Minibinder design against a Myxococcota carrier domain

The target was a carrier domain-containing protein from Myxococcota, and the sequence used may represent just one domain of it. The site was a mostly helical surface with both nonpolar and charged side chains.

Target sequence: MLPSRESPSGEQRMLDAEQLATVLEAFIRQRFRVRADDDGFTRKTNLWEEGYVDSAGVVEVLAFLEEQVGARLPDDLLFEPEFATIDGMARMSLEGT

The starting binder had 63 residues, forming two helices joined by a loop: MSEEKKKRLKKLKKRLEFLADIIKALRELEKEGRMDAKTARRLSERLKRLAERIRKKIEKILA

The predicted pose of the binder on its target:
């Protein structure tokens, strides 16, 4: 018996958390010129505190993220330390929408 | 003033500093042509309103 593998629900769901994390990582690596061999850059790295993304970058990442999810995110997410990580951004953005 | 109030004030003040840095950087992004004026204004107004809410929370704690 095959499990049901129909497209996600009749309501459009554009991304799951892994897909969003993948898109975020690519955007951040390109935008902030993170090298492929930078071992300090992971999906759990705090990008604000480790300096990969400066204050201008925080705004750019927020704008990009809201474009990807198609919705305005709760403003208080900016203050959550986990939100400064790619995995946190992806998960919390989909929870907040 | 209680230790709980002092901790809340310190946290709220740090959030205001974080927002101030971001709002300042937003102005620079617009000036450099790295963000269009409509988006920059929308985000700036949004973040300024968030900062004002935090200032009001601080006022209530100090009242």
């Amino acid at each position: 018996m095959l499990p049901s593998r129909e497209s996600p629900s009749g309501e459009q769901r554009m991304l799951d958390a892994e897909q969003l994390a993948t898109v975020l990582e690519a955007f951040i690596r390109q935008r902030f010129r993170v090298r492929a061999d930078d071992d300090g850059f992971t999906r759990k790295t705090n990008l604000w505190e480790e300096g990969y993304v400066d204050s201008a970058g925080v705004v750019e990442v927020l704008a990009f993220l809201e474009e990807q999810v198609g919705a305005r995110l709760p403003d208080d997410l900016l203050f959550e330390p986990e939100f400064a990580t790619i995995d946190g951004m992806a998960r919390m953005s989909l929870e907040g929408t | 003033m209680s230790e709980e109030k002092k901790k809340r004030l310190k946290k709220l003040k740090k959030r205001l500093e974080f927002l101030a840095d971001i709002i300042k950087a937003l102005r620079e992004l617009e000036k450099e042509g790295r963000m269009d004026a409509k988006t920059a204004r929308r985000l700036s107004e949004r973040l300024k309103r968030l900062a004002e809410r935090i200032r009001k929370k601080i006022e209530k704690i100090l009242a």

All structures and outcomes here were computed, and none came from an experiment. Each variant was made from the working design, the best one up to that point, and compared with it.

The L9V variant looked like a wash in the prediction. Binder position 9, in the first helix, made no lasting contact with the target as either leucine or valine.

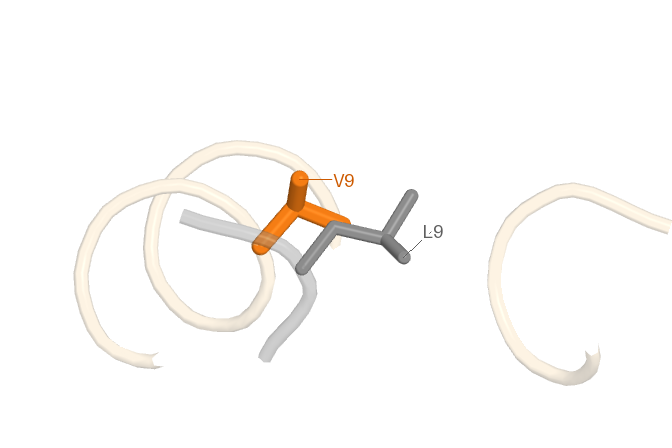
L9V, with no target residue near enough to draw; close-ups show the old side chain in gray, the new one in orange and target residues in blue. In every panel, a dashed line is a polar contact in that particular model; the text counts only contacts that most of the models share.

Following A25E, the complex was predicted to be less stable. In the first helix, alanine and glutamate both lay against target S55 and A56. A long, charged side chain probably fitted poorly so close to these small residues.

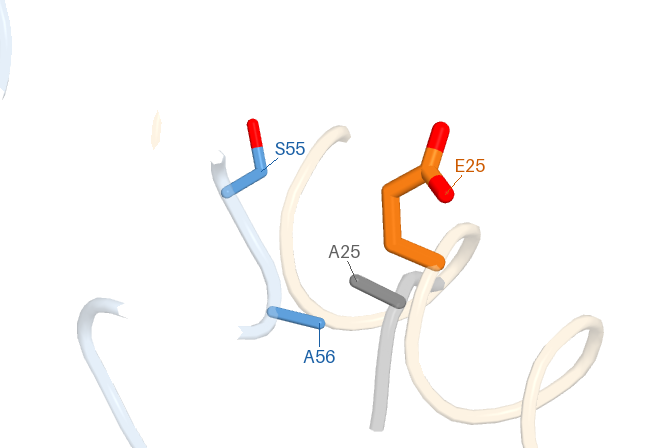
A25E with target S55 and A56.

Carrying L19V and L47F, the binder was predicted to bind better, and it became the working design. Position 19, in the first helix, kept its contact with target F79. In the second helix, L47 had only grazed target L78, whereas F47 rested against both L62 and L78. The ring may have filled spare nonpolar space, but neither replacement was tested alone.

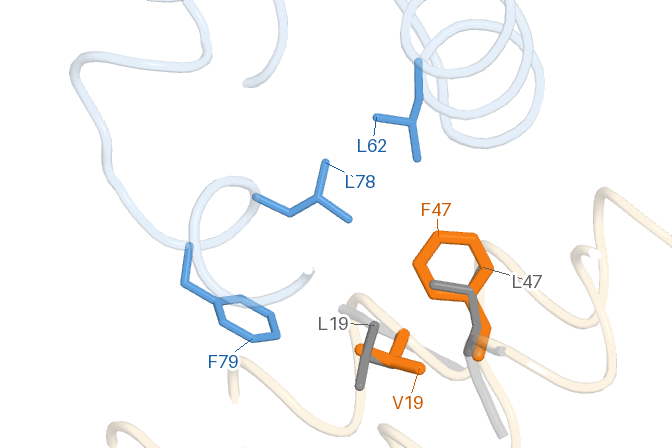
L19V and L47F with target L62, L78 and F79.

The R15T variant looked like a large step backward in the prediction. Both residues touched target F79 from the first helix, so the contacts alone did not explain the drop. Arginine can lay its long chain and flat, charged tip across an aromatic ring, which threonine may have been too short to imitate.

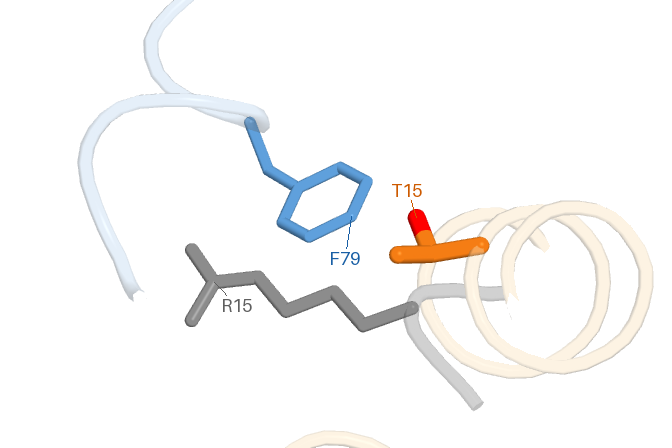
R15T with target F79.

Following R34E, the modelled complex was about equally stable. In the working design this loop arginine only brushed target E60, and the glutamate had no regular partner, so there was apparently little to lose.

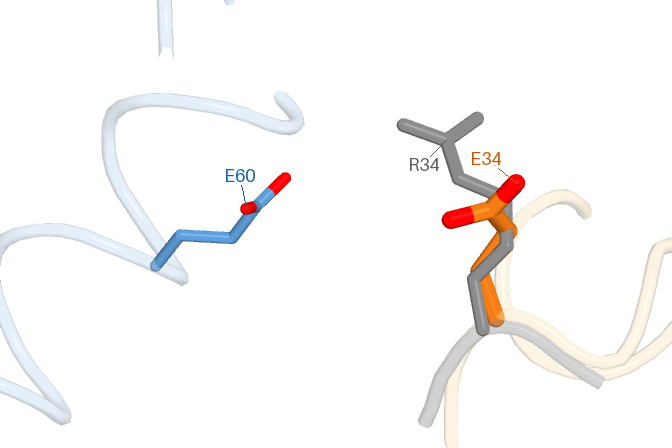
R34E with target E60.

Carrying F18A, the binder was expected to bind worse. From the first helix, F18 had reached target W48, V58 and F79, while alanine held none of them. Removing the ring probably left this greasy patch uncovered.

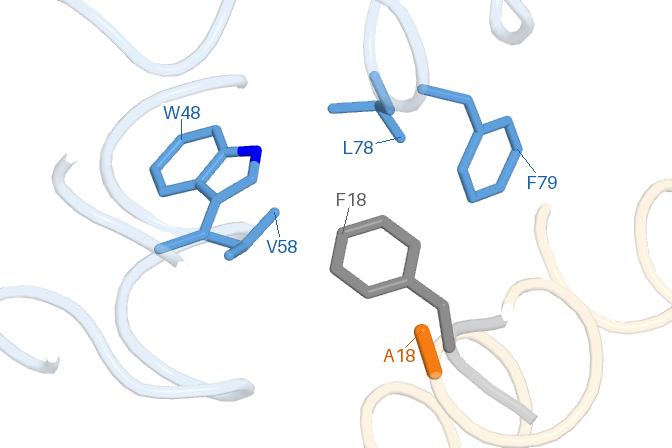
F18A with target W48, V58, L78 and F79.

The variant with L26A and L50F came out roughly even in the prediction and was not kept. In the first helix, A26 largely withdrew from target V59. In the second, F50 added target D76 to the leucine's contacts with D75 and F79. Binder L29 gained contact with target E60 and binder M35 with V59, while binder F18 lost W48. Opposing effects could have cancelled.

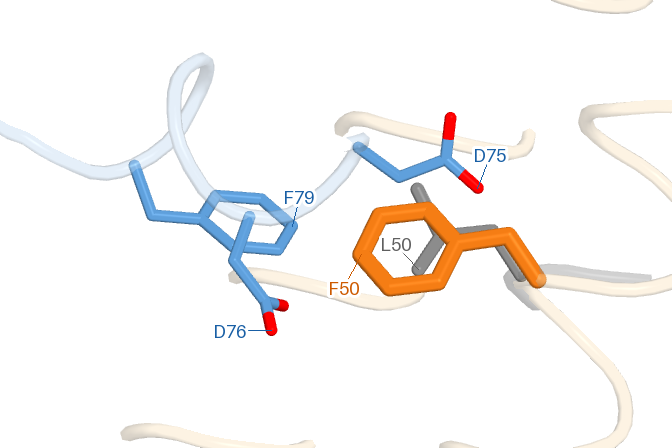
L50F with target D75, D76 and F79.

Following I22L, the complex was predicted to be more stable, and the replacement was kept. Isoleucine at this first-helix position had met only target V59, whereas leucine also reached S55 and V58. Binder L29 gained target E60, and binder F47 lost L78. Leucine branches farther from the backbone, which seemed to suit the shape of this surface.

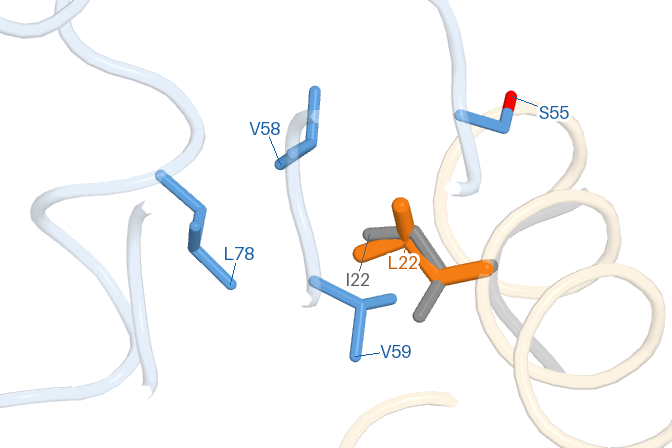
I22L with target S55, V58, V59 and L78.

Carrying L50M, the binder was predicted to bind much like the working design. Methionine retained target D75 and F79 and extended to L78, but the added contact brought no evident benefit.

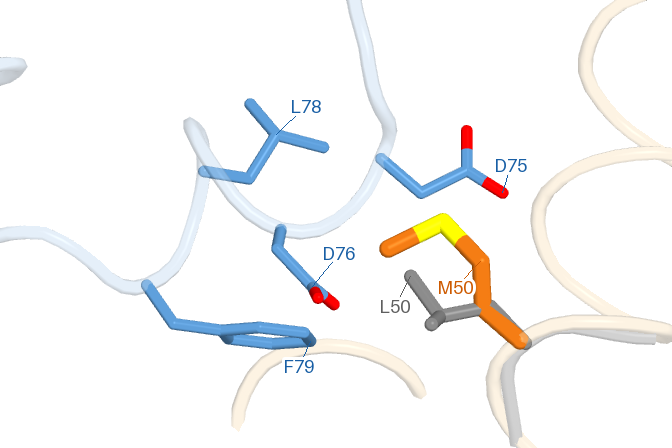
L50M with target D75, D76, L78 and F79.

The variant with L26R and R34K looked like a step backward in the prediction. R26 still lay against target V59, putting a charge beside a nonpolar residue. Binder R34 had by now formed a salt bridge with target E60, which lysine lost while staying near the like-charged target R31. Either replacement could have been responsible.

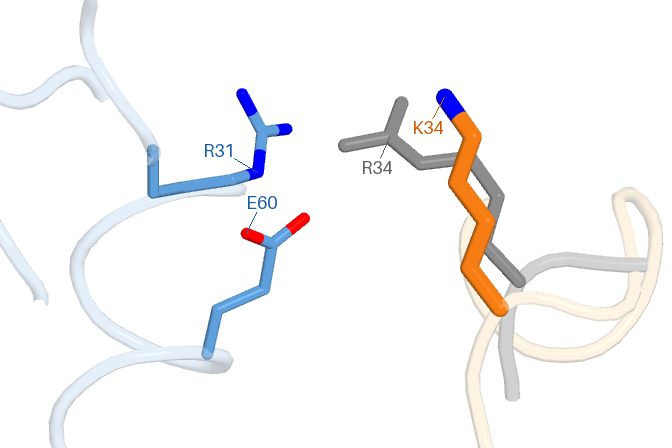
R34K with target R31 and E60.

Following E17A, the computed stability of the complex was about the same. Neither residue at this first-helix position engaged the target. Binder R42 came near target R72 as binder R49 moved away, trading one like-charge pairing for another.

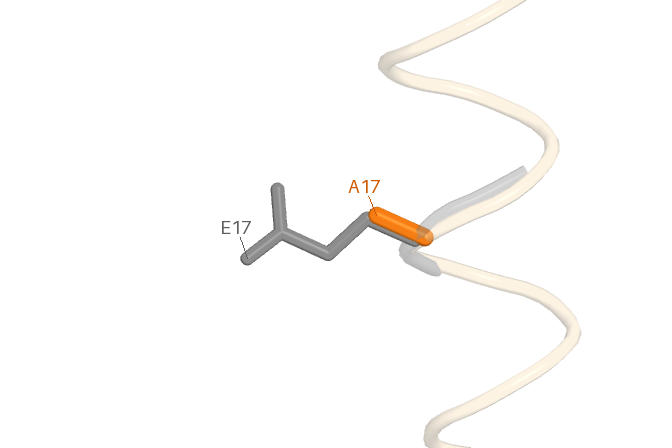
E17A, with no target residue near enough to draw.

Carrying A25M, the binder was predicted to bind worse. Methionine met the same target residues as alanine, S55 and A56. Since an uncharged side chain had now fared poorly here along with glutamate, limited room was the likelier explanation for both.

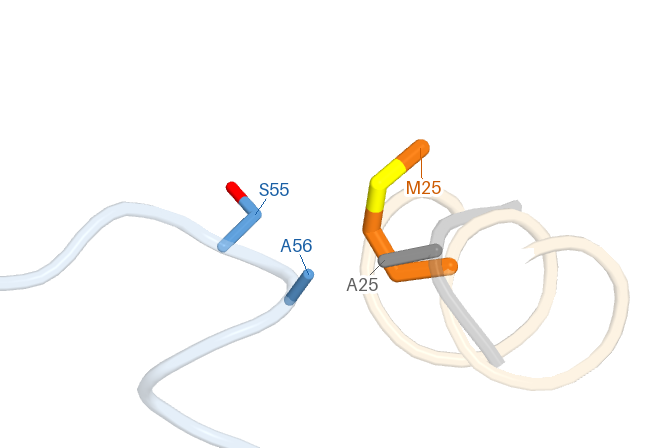
A25M with target S55 and A56.

The L26A variant looked like an improvement in the prediction and became the working design. Alanine kept only a glancing contact with target V59, where leucine had pressed against it, and binder M35 gained contact with target E60. Less bulk may have let the neighbors settle closer. The earlier, neutral test of L26A had included L50F and still had I22, either of which might explain the difference.

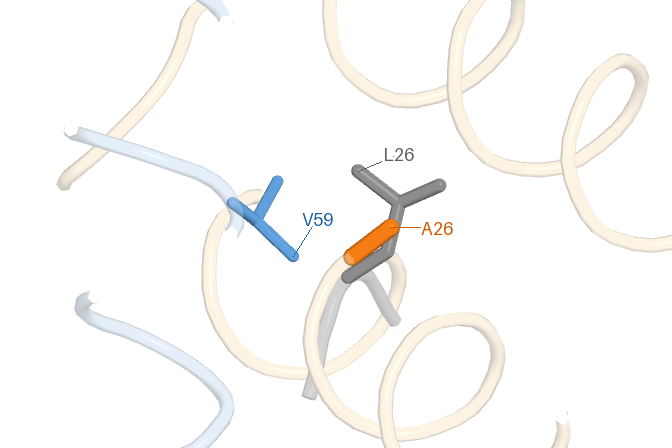
L26A with target V59.

Following L43M, the complex was predicted to be about as stable as before. In the second helix, methionine turned light contacts with target V59, L62 and A63 into fuller ones, and binder R42 formed a salt bridge with target E66. The contacts did not explain why this brought no gain.

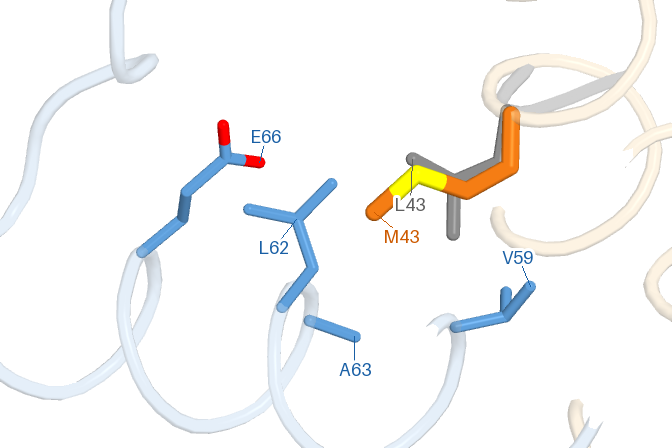
L43M with target V59, L62, A63 and E66.

Carrying L22I, the binder was expected to bind worse. Isoleucine held target V58 and V59 but lost S55, and binder F47 shifted from target V59 to L78. This reversal supported the idea that shape mattered at position 22, as the two side chains are equal in size.

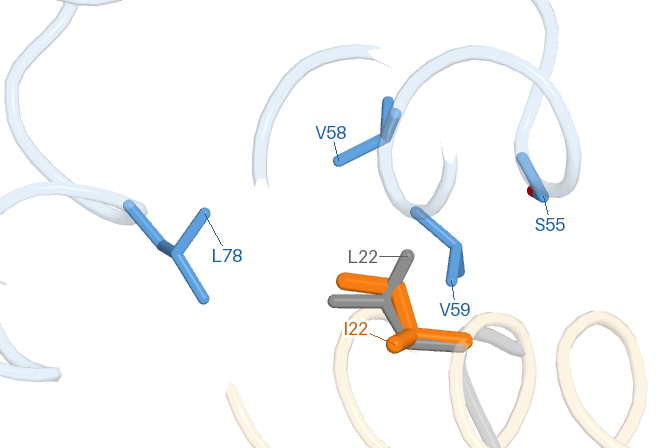
L22I with target S55, V58, V59 and L78.

The R53Y variant made little predicted difference. Tyrosine gave up the salt bridge from this second-helix position to target D75 and found no consistent partner. Binder R42 paired with target E66, and binder F18 lost target L78. The bridge to D75 was either dispensable or compensated for.

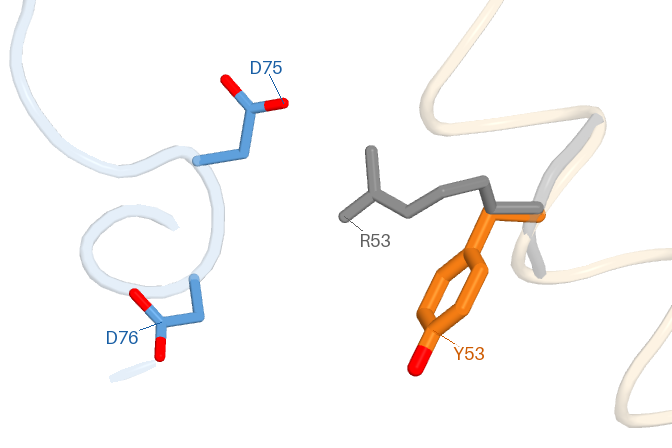
R53Y with target D75 and D76.

Following L22E, the modelled complex was far less stable. Glutamate lost target S55 and sat against V58 and V59, while binder F18 lost target L78. Burying a carboxylate against valines, which cannot replace its hydrogen bonds to water, was the likely cost.

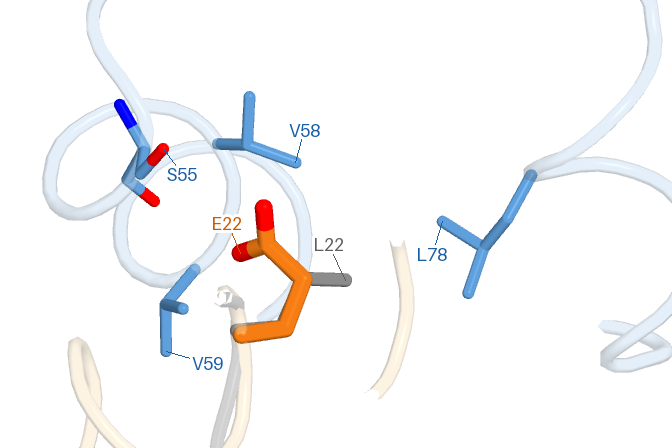
L22E with target S55, V58, V59 and L78.

Carrying R27K, the binder was predicted to bind like the working design. This first-helix position kept its positive charge and had no persistent target contact in either form.

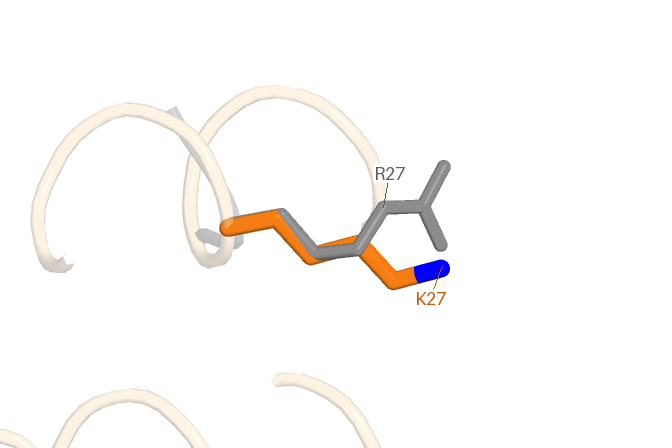
R27K, with no target residue near enough to draw.

The variant with A26L and L50V looked like a step backward in the prediction. L26 again pressed against target V59, and V50 kept D75 and F79. Binder M35 lost target E60, and binder F47 lost V59. Restoring leucine plausibly undid the benefit of A26, although the shorter valine may also have contributed.

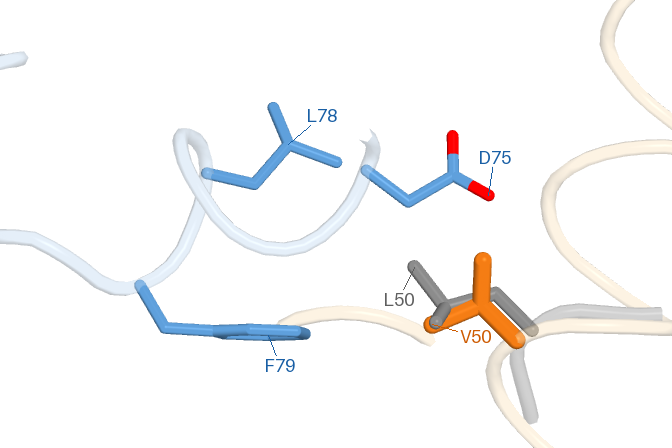
L50V with target D75, L78 and F79.

The best design overall carried L19V, I22L, L26A and L47F. It was predicted to bind far better than the starting binder, and its interface was modelled with confidence.

Final sequence: MSEEKKKRLKKLKKRLEFVADLIKAARELEKEGRMDAKTARRLSERFKRLAERIRKKIEKILA

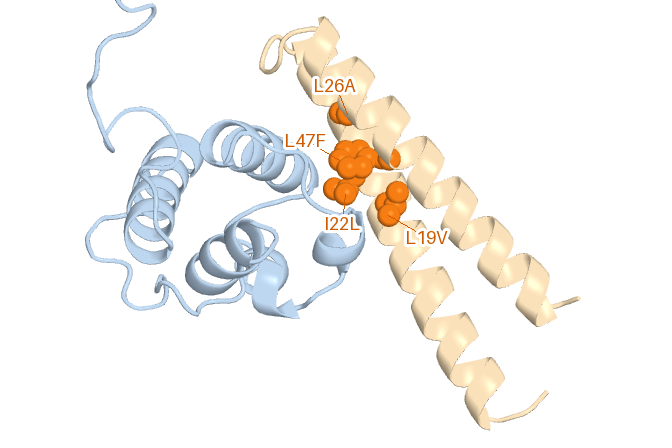
The final complex, with the target in pale blue, the binder in pale orange and side chains that differ from the start as orange spheres.

The predictions favored a closely fitted nonpolar core on two parts of the target. Around target L78 and F79, they preferred the long arginine at binder position 15 and the aromatic ring at 18, supported by V19 and by L50, for which methionine served about as well. Around target S55, V58 and V59, they preferred leucine at binder position 22 and small alanines at 25 and 26. Binder F47 covered target V59 and L62, though its benefit was seen only together with V19.

Around that core, binder L29 and M35 met target V59 and E60. Binder R46 formed salt bridges with target E66 and D75 and a hydrogen bond to the L73 backbone, but none of these three binder residues was varied. Binder R34 and R53 also formed salt bridges, yet each had been replaced at some stage without a clear predicted loss, as had the noncontacting residues at 9, 17 and 27.

The predictions argued against short side chains at 15 and 18, extra bulk at 25 and probably 26, and isoleucine or especially a negative charge at 22. They favored fit over added contact, which brought no gain by itself at 43 or 50.